The target is a DRBM domain-containing protein from Rhizoctonia solani.

Target sequence: MAGAYQFQSPTQYLTYHAQLQEWADRNHVLLEWQLLQTEYVNGVSVHSVCPSIAGNRVTWAVGRGRQMKHAKDASAEVLINTPGALSQALNGRG

Starting minibinder: SRRARRLRRLYERRIRRLYRRLRRKDPDFPRKVRGPFAREKRRLARTSDPVERLRILRRMLFYLIDASDDPVDEEDIALDAALNRYLRELLD

Modelled complex:
């Protein structure tokens, strides 16, 4: 089980990004964010990010958003809701 | 450690400033963040390890940032990067 942390449905005051940070802290792994690109769609910037866990980029867990915090939250949602992904990340820190 | 104390002071200052600003914008803000933010504050009160205290402070700051409509603040980016650099050095 991914660090025995129980993820909850997000609210404005408890986002997936914040929960992922707590999960990382409890498992003593570094959680970092990589900016993949910034696109301009009809004059509005859209950022794409992915996480790095214990130094390993998780390039398939891409989040997009008009602000960095929204992009991180979308990425965290992908990662948290992908079965086995967090367990794999812990086993790969090696 | 001296670095941990410096980071702690920076996090505490930023948390205090952002909390006050959010409360000014929304007088009901303390009630809205009472659950997650208060839980971490209680953990902080019973935690003596300087590294764990820093992790708790960062999560408290994240709750405030997520509650904010403000654009990304460079100070918040710098604090997150500095703590990760410090943690990486401890793991090394």
């Amino acid at each position: 089980m991914a660090g025995a942390y129980q993820f909850q449905s997000p609210t404005q005051y408890l986002t997936y990004h914040a929960q992922l940070q707590e999960w990382a802290d409890r498992n003593h792994v570094l959680l970092e964010w990589q900016l993949l690109q910034t696109e301009y769609v009809n004059g509005v910037s859209v950022h794409s990010v992915c996480p790095s866990i214990a130094g390993n980029r998780v390039t398939w867990a891409v989040g997009r958003g008009r602000q960095m915090k929204h992009a991180k939250d979308a990425s965290a949602e992908v990662l948290i809701n992908t079965p086995g992904a967090l367990s794999q990340a812990l086993n790969g820190r090696g | 450690s001296r670095r941990a104390r410096r980071l702690r002071r920076l996090y505490e200052r930023r948390i205090r400033r952002l909390y006050r600003r959010l409360r000014r914008k929304d007088p009901d803000f303390p009630r809205k963040v009472r659950g997650p933010f208060a839980r971490e504050k209680r953990r902080l009160a019973r935690t003596s390890d300087p590294v764990e205290r820093l992790r708790i402070l960062r999560r408290m700051l994240f709750y405030l940032i997520d509650a904010s409509d403000d654009p990304v603040d460079e100070e918040d980016i710098a604090l997150d990067a500095a703590l990760n650099r410090y943690l990486r050095e401890l793991l090394d």

Every structure and outcome here is a computed prediction, with no binding measurement behind it.

The first mutant, D69P, changes a binder loop residue that only grazes the target's Q67 and K69. It ranks far worse than the starting design and is dropped. No reliable binding mode emerges, perhaps because proline restricts the backbone and keeps the loop from taking the shape it needs.

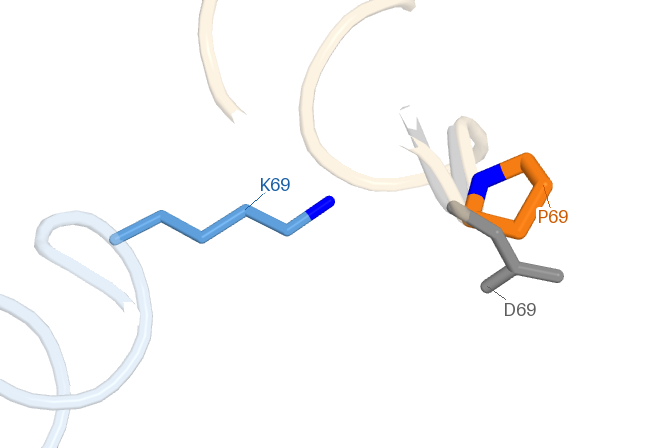
D69P overlaid on the earlier pose, with the old side chain in gray, the new one in orange and the target's K69 in blue. Dashes in these pictures mark polar contacts in a single prediction; a bond that most other predictions lack is treated as absent in the text.

Next door, D70E lengthens another loop aspartate that brushes the target's Q67 and K69. The ranking hardly moves, so the starting design stays. Glutamate keeps the same charge and the same faint contacts.

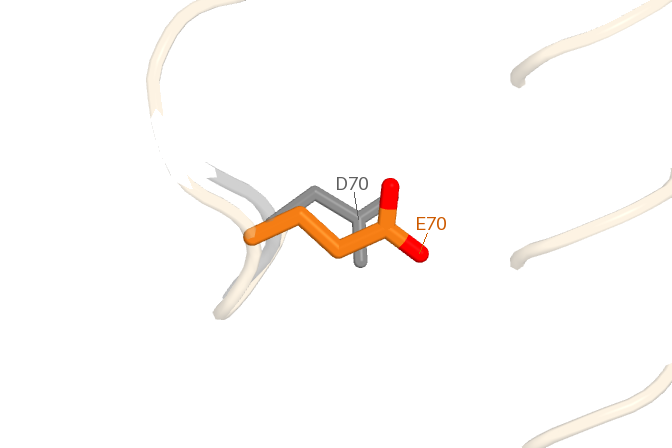
D70E, with no target residue near enough to show.

I65V trims a residue in the binder's third helix whose backbone hydrogen-bonds to the target's K69. The mutation is predicted to stabilize the complex, and this becomes the best design so far and the base for further mutations. Valine keeps that hydrogen bond, so the contacts don't explain why the smaller side chain helps.

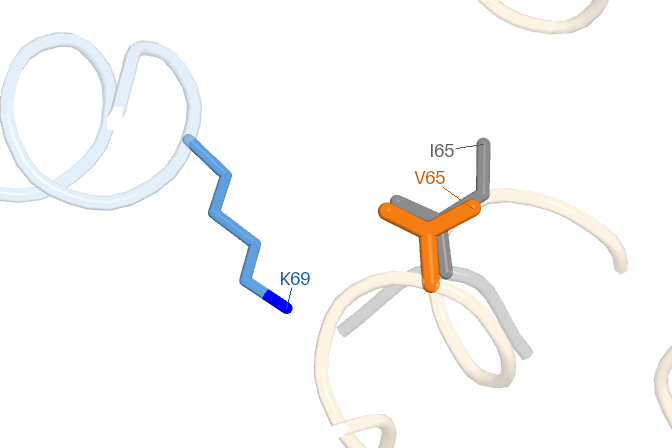
I65V beside the target's K69.

Also in the third helix, R58E reverses the charge of an arginine that forms a salt bridge with the target's D25. The result is a large predicted loss. The binder can no longer be placed with confidence, probably because an attraction to D25 has become a repulsion.

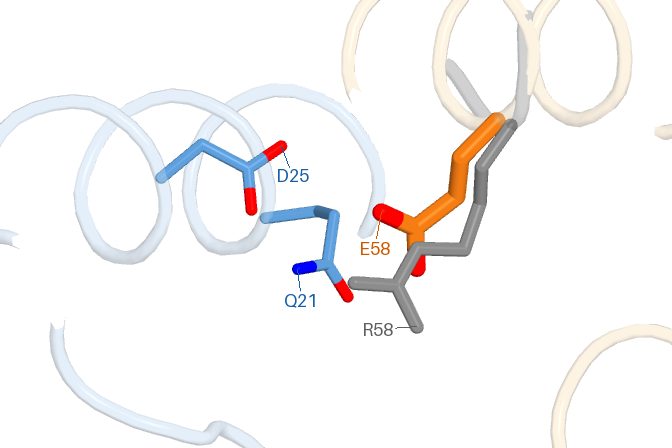
R58E overlaid on the earlier pose, near the target's Q21 and D25.

R8E makes the same swap in the first helix, where the arginine has no lasting contact with the target. It ranks about level with the best design so far and is not kept. The glutamate finds no partner either. Elsewhere, the binder's R39 is no longer close to the target's similarly charged R26, with no evident benefit.

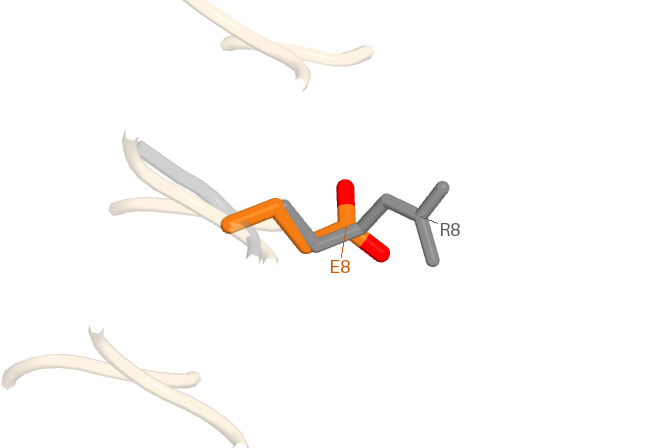
R8E, with no target residue within drawing range.

In the second helix, P36N replaces a proline that rests against the target's L14. This mutant ranks far worse. Asparagine only skims the target's Y13 and L14, which suggests that a polar side chain is a poor substitute for proline's compact ring on this hydrophobic patch.

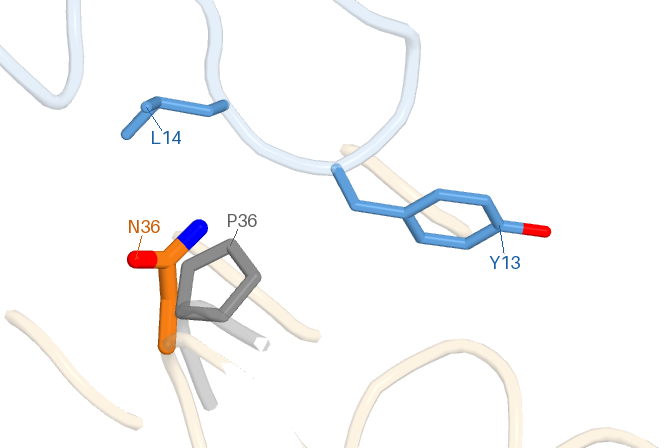
P36N with the target's Y13 and L14.

S68D adds a negative charge at a loop position whose backbone hydrogen-bonds to the target's K69. The prediction is essentially unchanged, and serine stays. Aspartate makes the same backbone bond but gains no salt bridge, so placing an acid near a lysine does not guarantee that they pair.

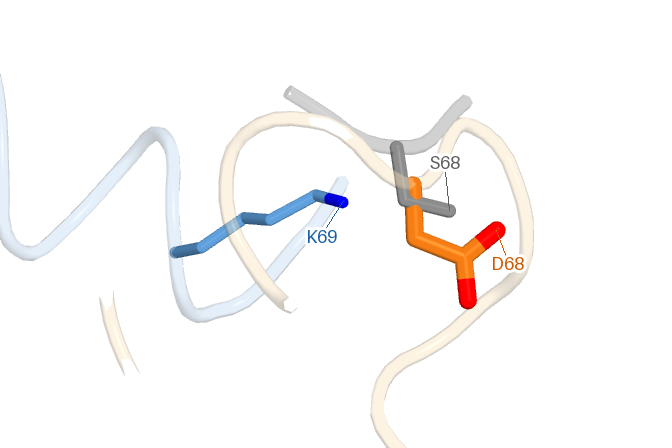
S68D next to the target's K69.

D70L puts a hydrophobic side chain in place of the loop aspartate that lightly touches the target's Q67 and K69. It ranks about the same and is set aside. A backbone hydrogen bond to K69 appears, but with glutamate and leucine both tolerated, the side chain here seems to matter little.

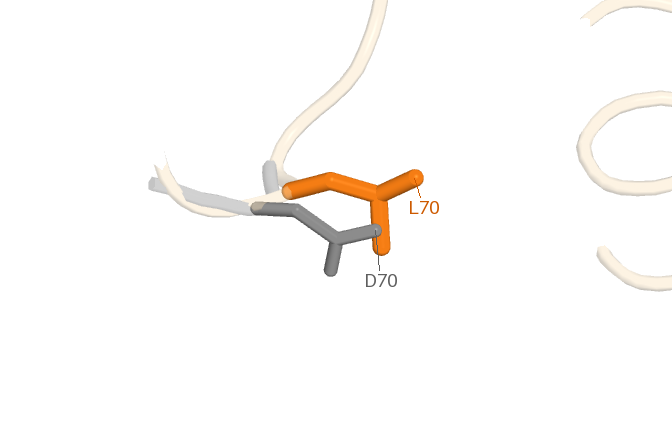
D70L, with no target residue close enough to appear.

The binder's E40, in the second helix, sits near another acid, the target's E22, and E40F replaces it with an uncharged aromatic ring. This is predicted to destabilize the complex severely. No dependable pose is found, so any relief from repulsion seems to be outweighed, perhaps by the ring's bulk or the loss of the acid.

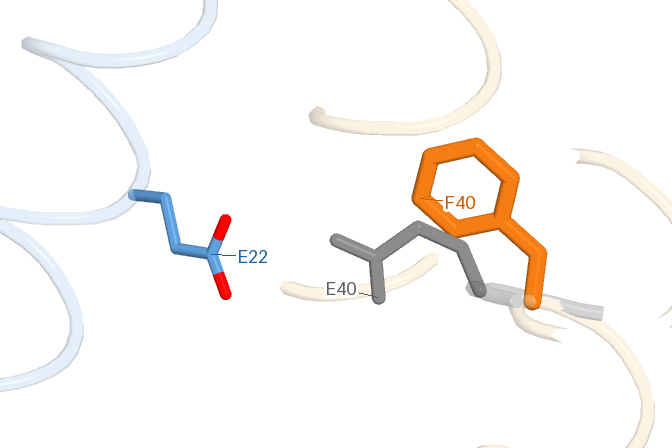
E40F overlaid on the earlier pose, by the target's E22.

E40R turns the same glutamate into a positive residue opposite the target's E22. It too ranks far worse than the best design so far. Although the charges look complementary, the binder has no convincing placement. One possibility is that E40 helps balance the binder's own nearby R39 and R43.

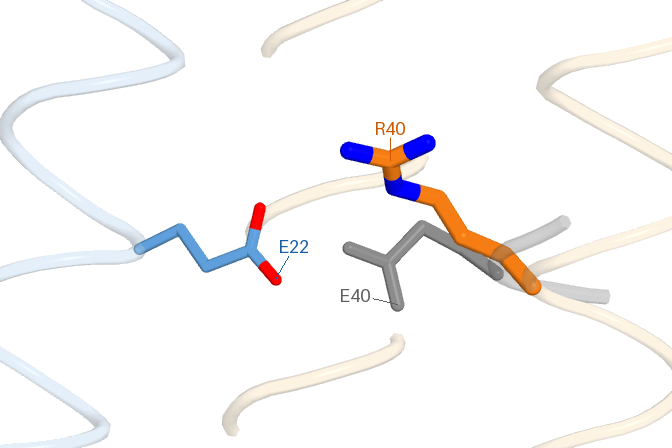
E40R overlaid on the earlier pose, with the target's E22.

Back in the loop, D69E extends an aspartate that now grazes only the target's Q67. The outcome is a predicted loss. Glutamate brushes both Q67 and K69, which does little to explain the drop. Since proline also fared badly here, aspartate may help shape the loop.

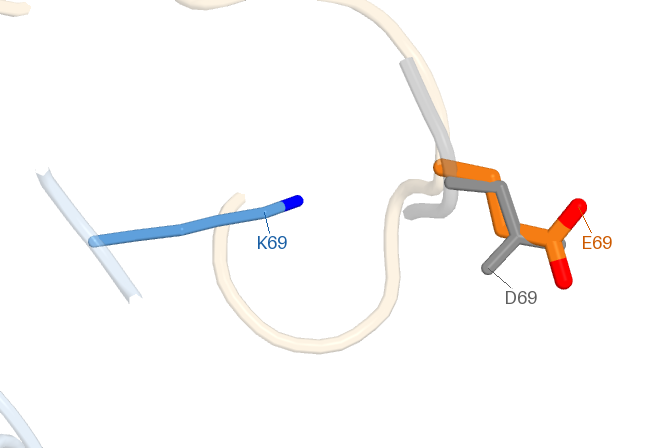
D69E near the target's K69.

R55K exchanges one positive residue for another in the third helix, where arginine lies against the target's D25. The ranking holds steady, and arginine is retained. Lysine leans on D25 in the same way, so either long, basic side chain appears to serve.

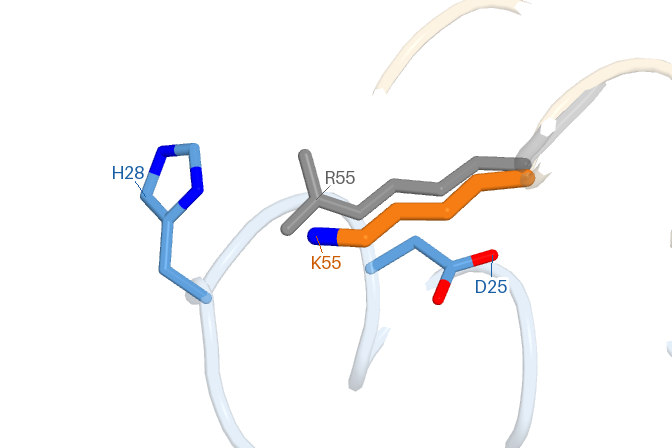
R55K with the target's D25 and H28.

D66L replaces a third-helix aspartate that both touches and hydrogen-bonds to the target's T15. A large predicted loss follows. Leucine still contacts T15, but its side chain cannot hydrogen-bond. The backbone bonds from the binder's V65 to the target's K69 and from the binder's A67 to the target's Q12 also vanish, suggesting that the aspartate holds this whole stretch in position.

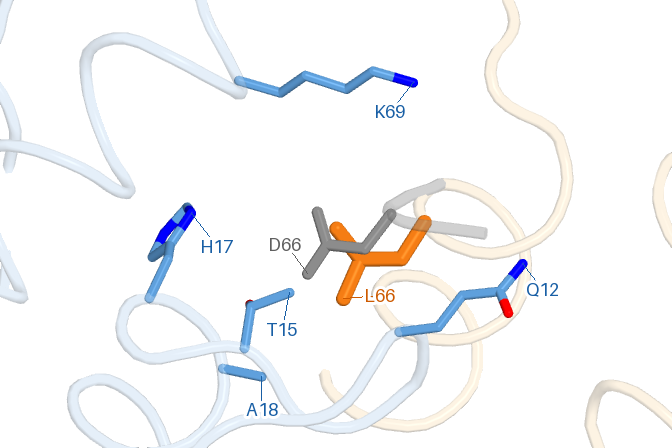
D66L among the target's Q12, T15, H17, A18 and K69.

In the fourth helix, R88E changes an arginine that lies against the target's L30 and forms a salt bridge with its E32. The mutant ranks far worse. Its position on the target becomes uncertain, most likely because one acid would now face another.

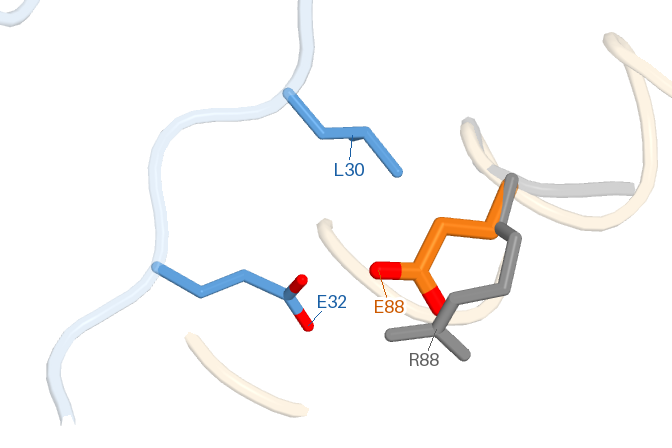
R88E overlaid on the earlier pose, near the target's L30 and E32.

Y63D swaps in a small acid for a third-helix tyrosine that covers the target's L14 and A18. It is predicted to destabilize the complex greatly, and no trustworthy pose remains. Aspartate probably cannot fill the space left by the ring, and burying a charge against nonpolar residues is costly.

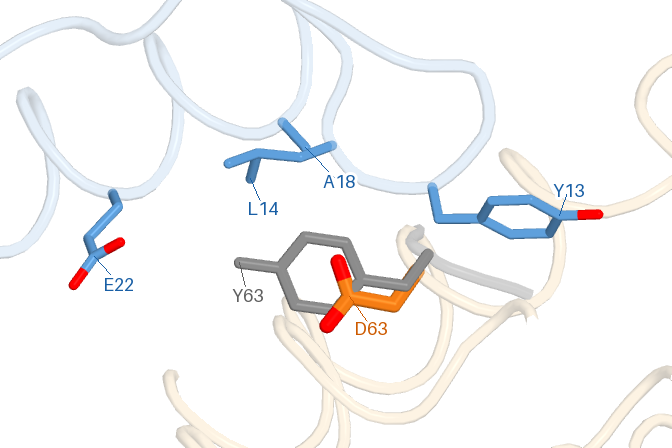
Y63D overlaid on the earlier pose, with the target's Y13, L14, A18 and E22.

R55P returns to the arginine resting on the target's D25, this time with proline. The predicted loss is large, with no well-defined complex. Unlike lysine, proline offers neither reach nor charge, and it may disrupt the third helix because it lacks a backbone amide hydrogen.

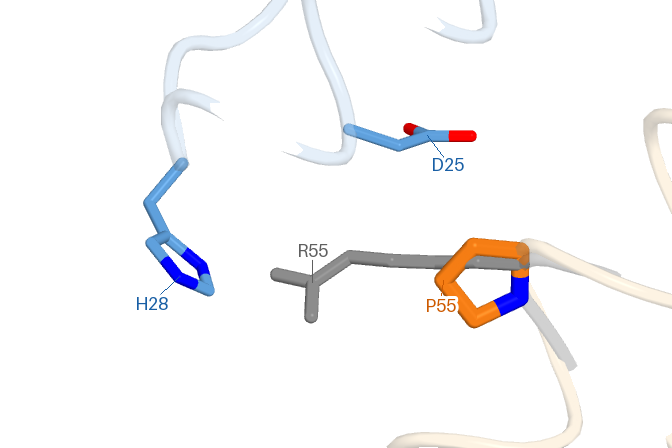
R55P overlaid on the earlier pose, by the target's D25 and H28.

E40D shortens the second-helix acid near the target's E22. It ranks on a par with the best design so far and is not adopted. Aspartate remains close to E22. Taken with the phenylalanine and arginine results, this points to a preference for negative charge that the target contacts alone do not explain.

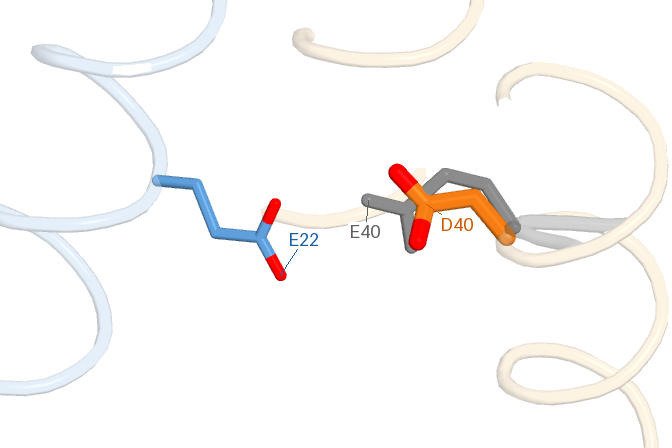
E40D beside the target's E22.

F62I puts a branched aliphatic side chain in place of a third-helix ring that sits against the target's H17 and Q21. It ranks better and is kept. Isoleucine holds both contacts and also reaches the target's A18, while the binder's D66 gains a hydrogen bond to H17. The smaller residue may let the helices fit more closely. Meanwhile, the binder's R39 is no longer near the target's R26, and its R58 loses the salt bridge to the target's D25, so that bridge appears dispensable.

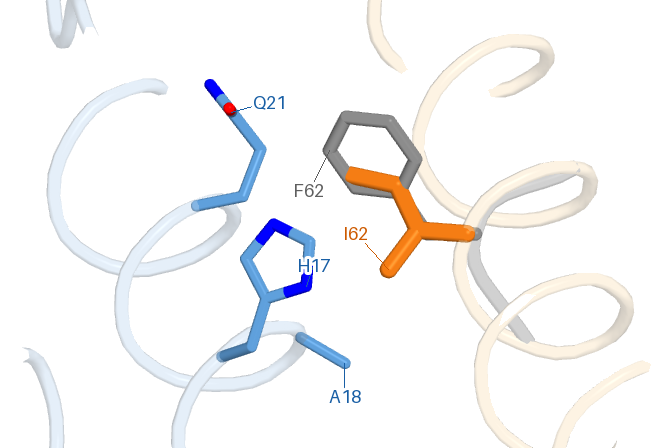
F62I with the target's H17, A18 and Q21.

The best design overall is I65V+F62I, which ranks better than the start and has a confidently predicted interface.

Final sequence: SRRARRLRRLYERRIRRLYRRLRRKDPDFPRKVRGPFAREKRRLARTSDPVERLRILRRMLIYLVDASDDPVDEEDIALDAALNRYLRELLD

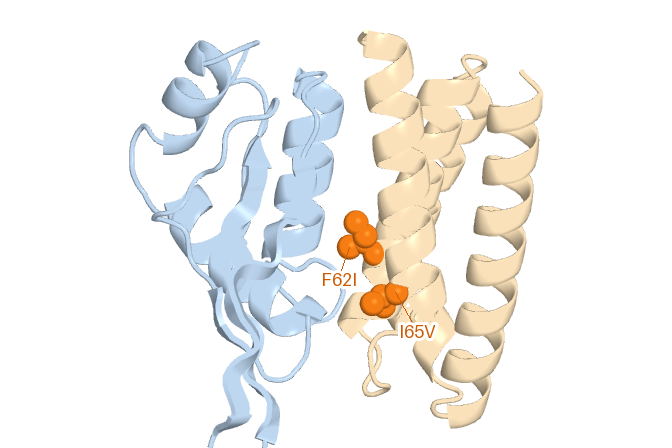
The final complex, with the target in pale blue, the binder in pale orange and the side chains changed by I65V+F62I as orange spheres.

The predictions favor a binder that centers its third helix on the target's L14, H17, A18 and Q21. That calls for hydrophobic side chains at binder positions 62 and 63, with isoleucine preferred to phenylalanine at 62 and tyrosine retained at 63. Valine is favored over isoleucine at 65, and aspartate at 66 supplies hydrogen bonds to the target's T15 and H17. On the flanks, the binder's F29, K32, V33 and P36 gather around the target's Y13, while its N84, L87 and R88 cover the target's L30.

The target's acids are best met with positive residues: in the modelled complex, the binder's R39 and R43 pair with E22, its R59 with D25, and its R88 with E32. Binder position 55 accepts arginine or lysine, whereas position 40 favors an acid despite the nearby E22. The binder's loop holds the target's Q67 and K69 mostly through backbone bonds and tolerates the changes tried at 68 and 70, but does best with aspartate at 69.

In the binder, the predictions argue against acids at 58, 63 and 88, proline at 55 and 69, asparagine at 36, leucine at 66, and phenylalanine or arginine at 40.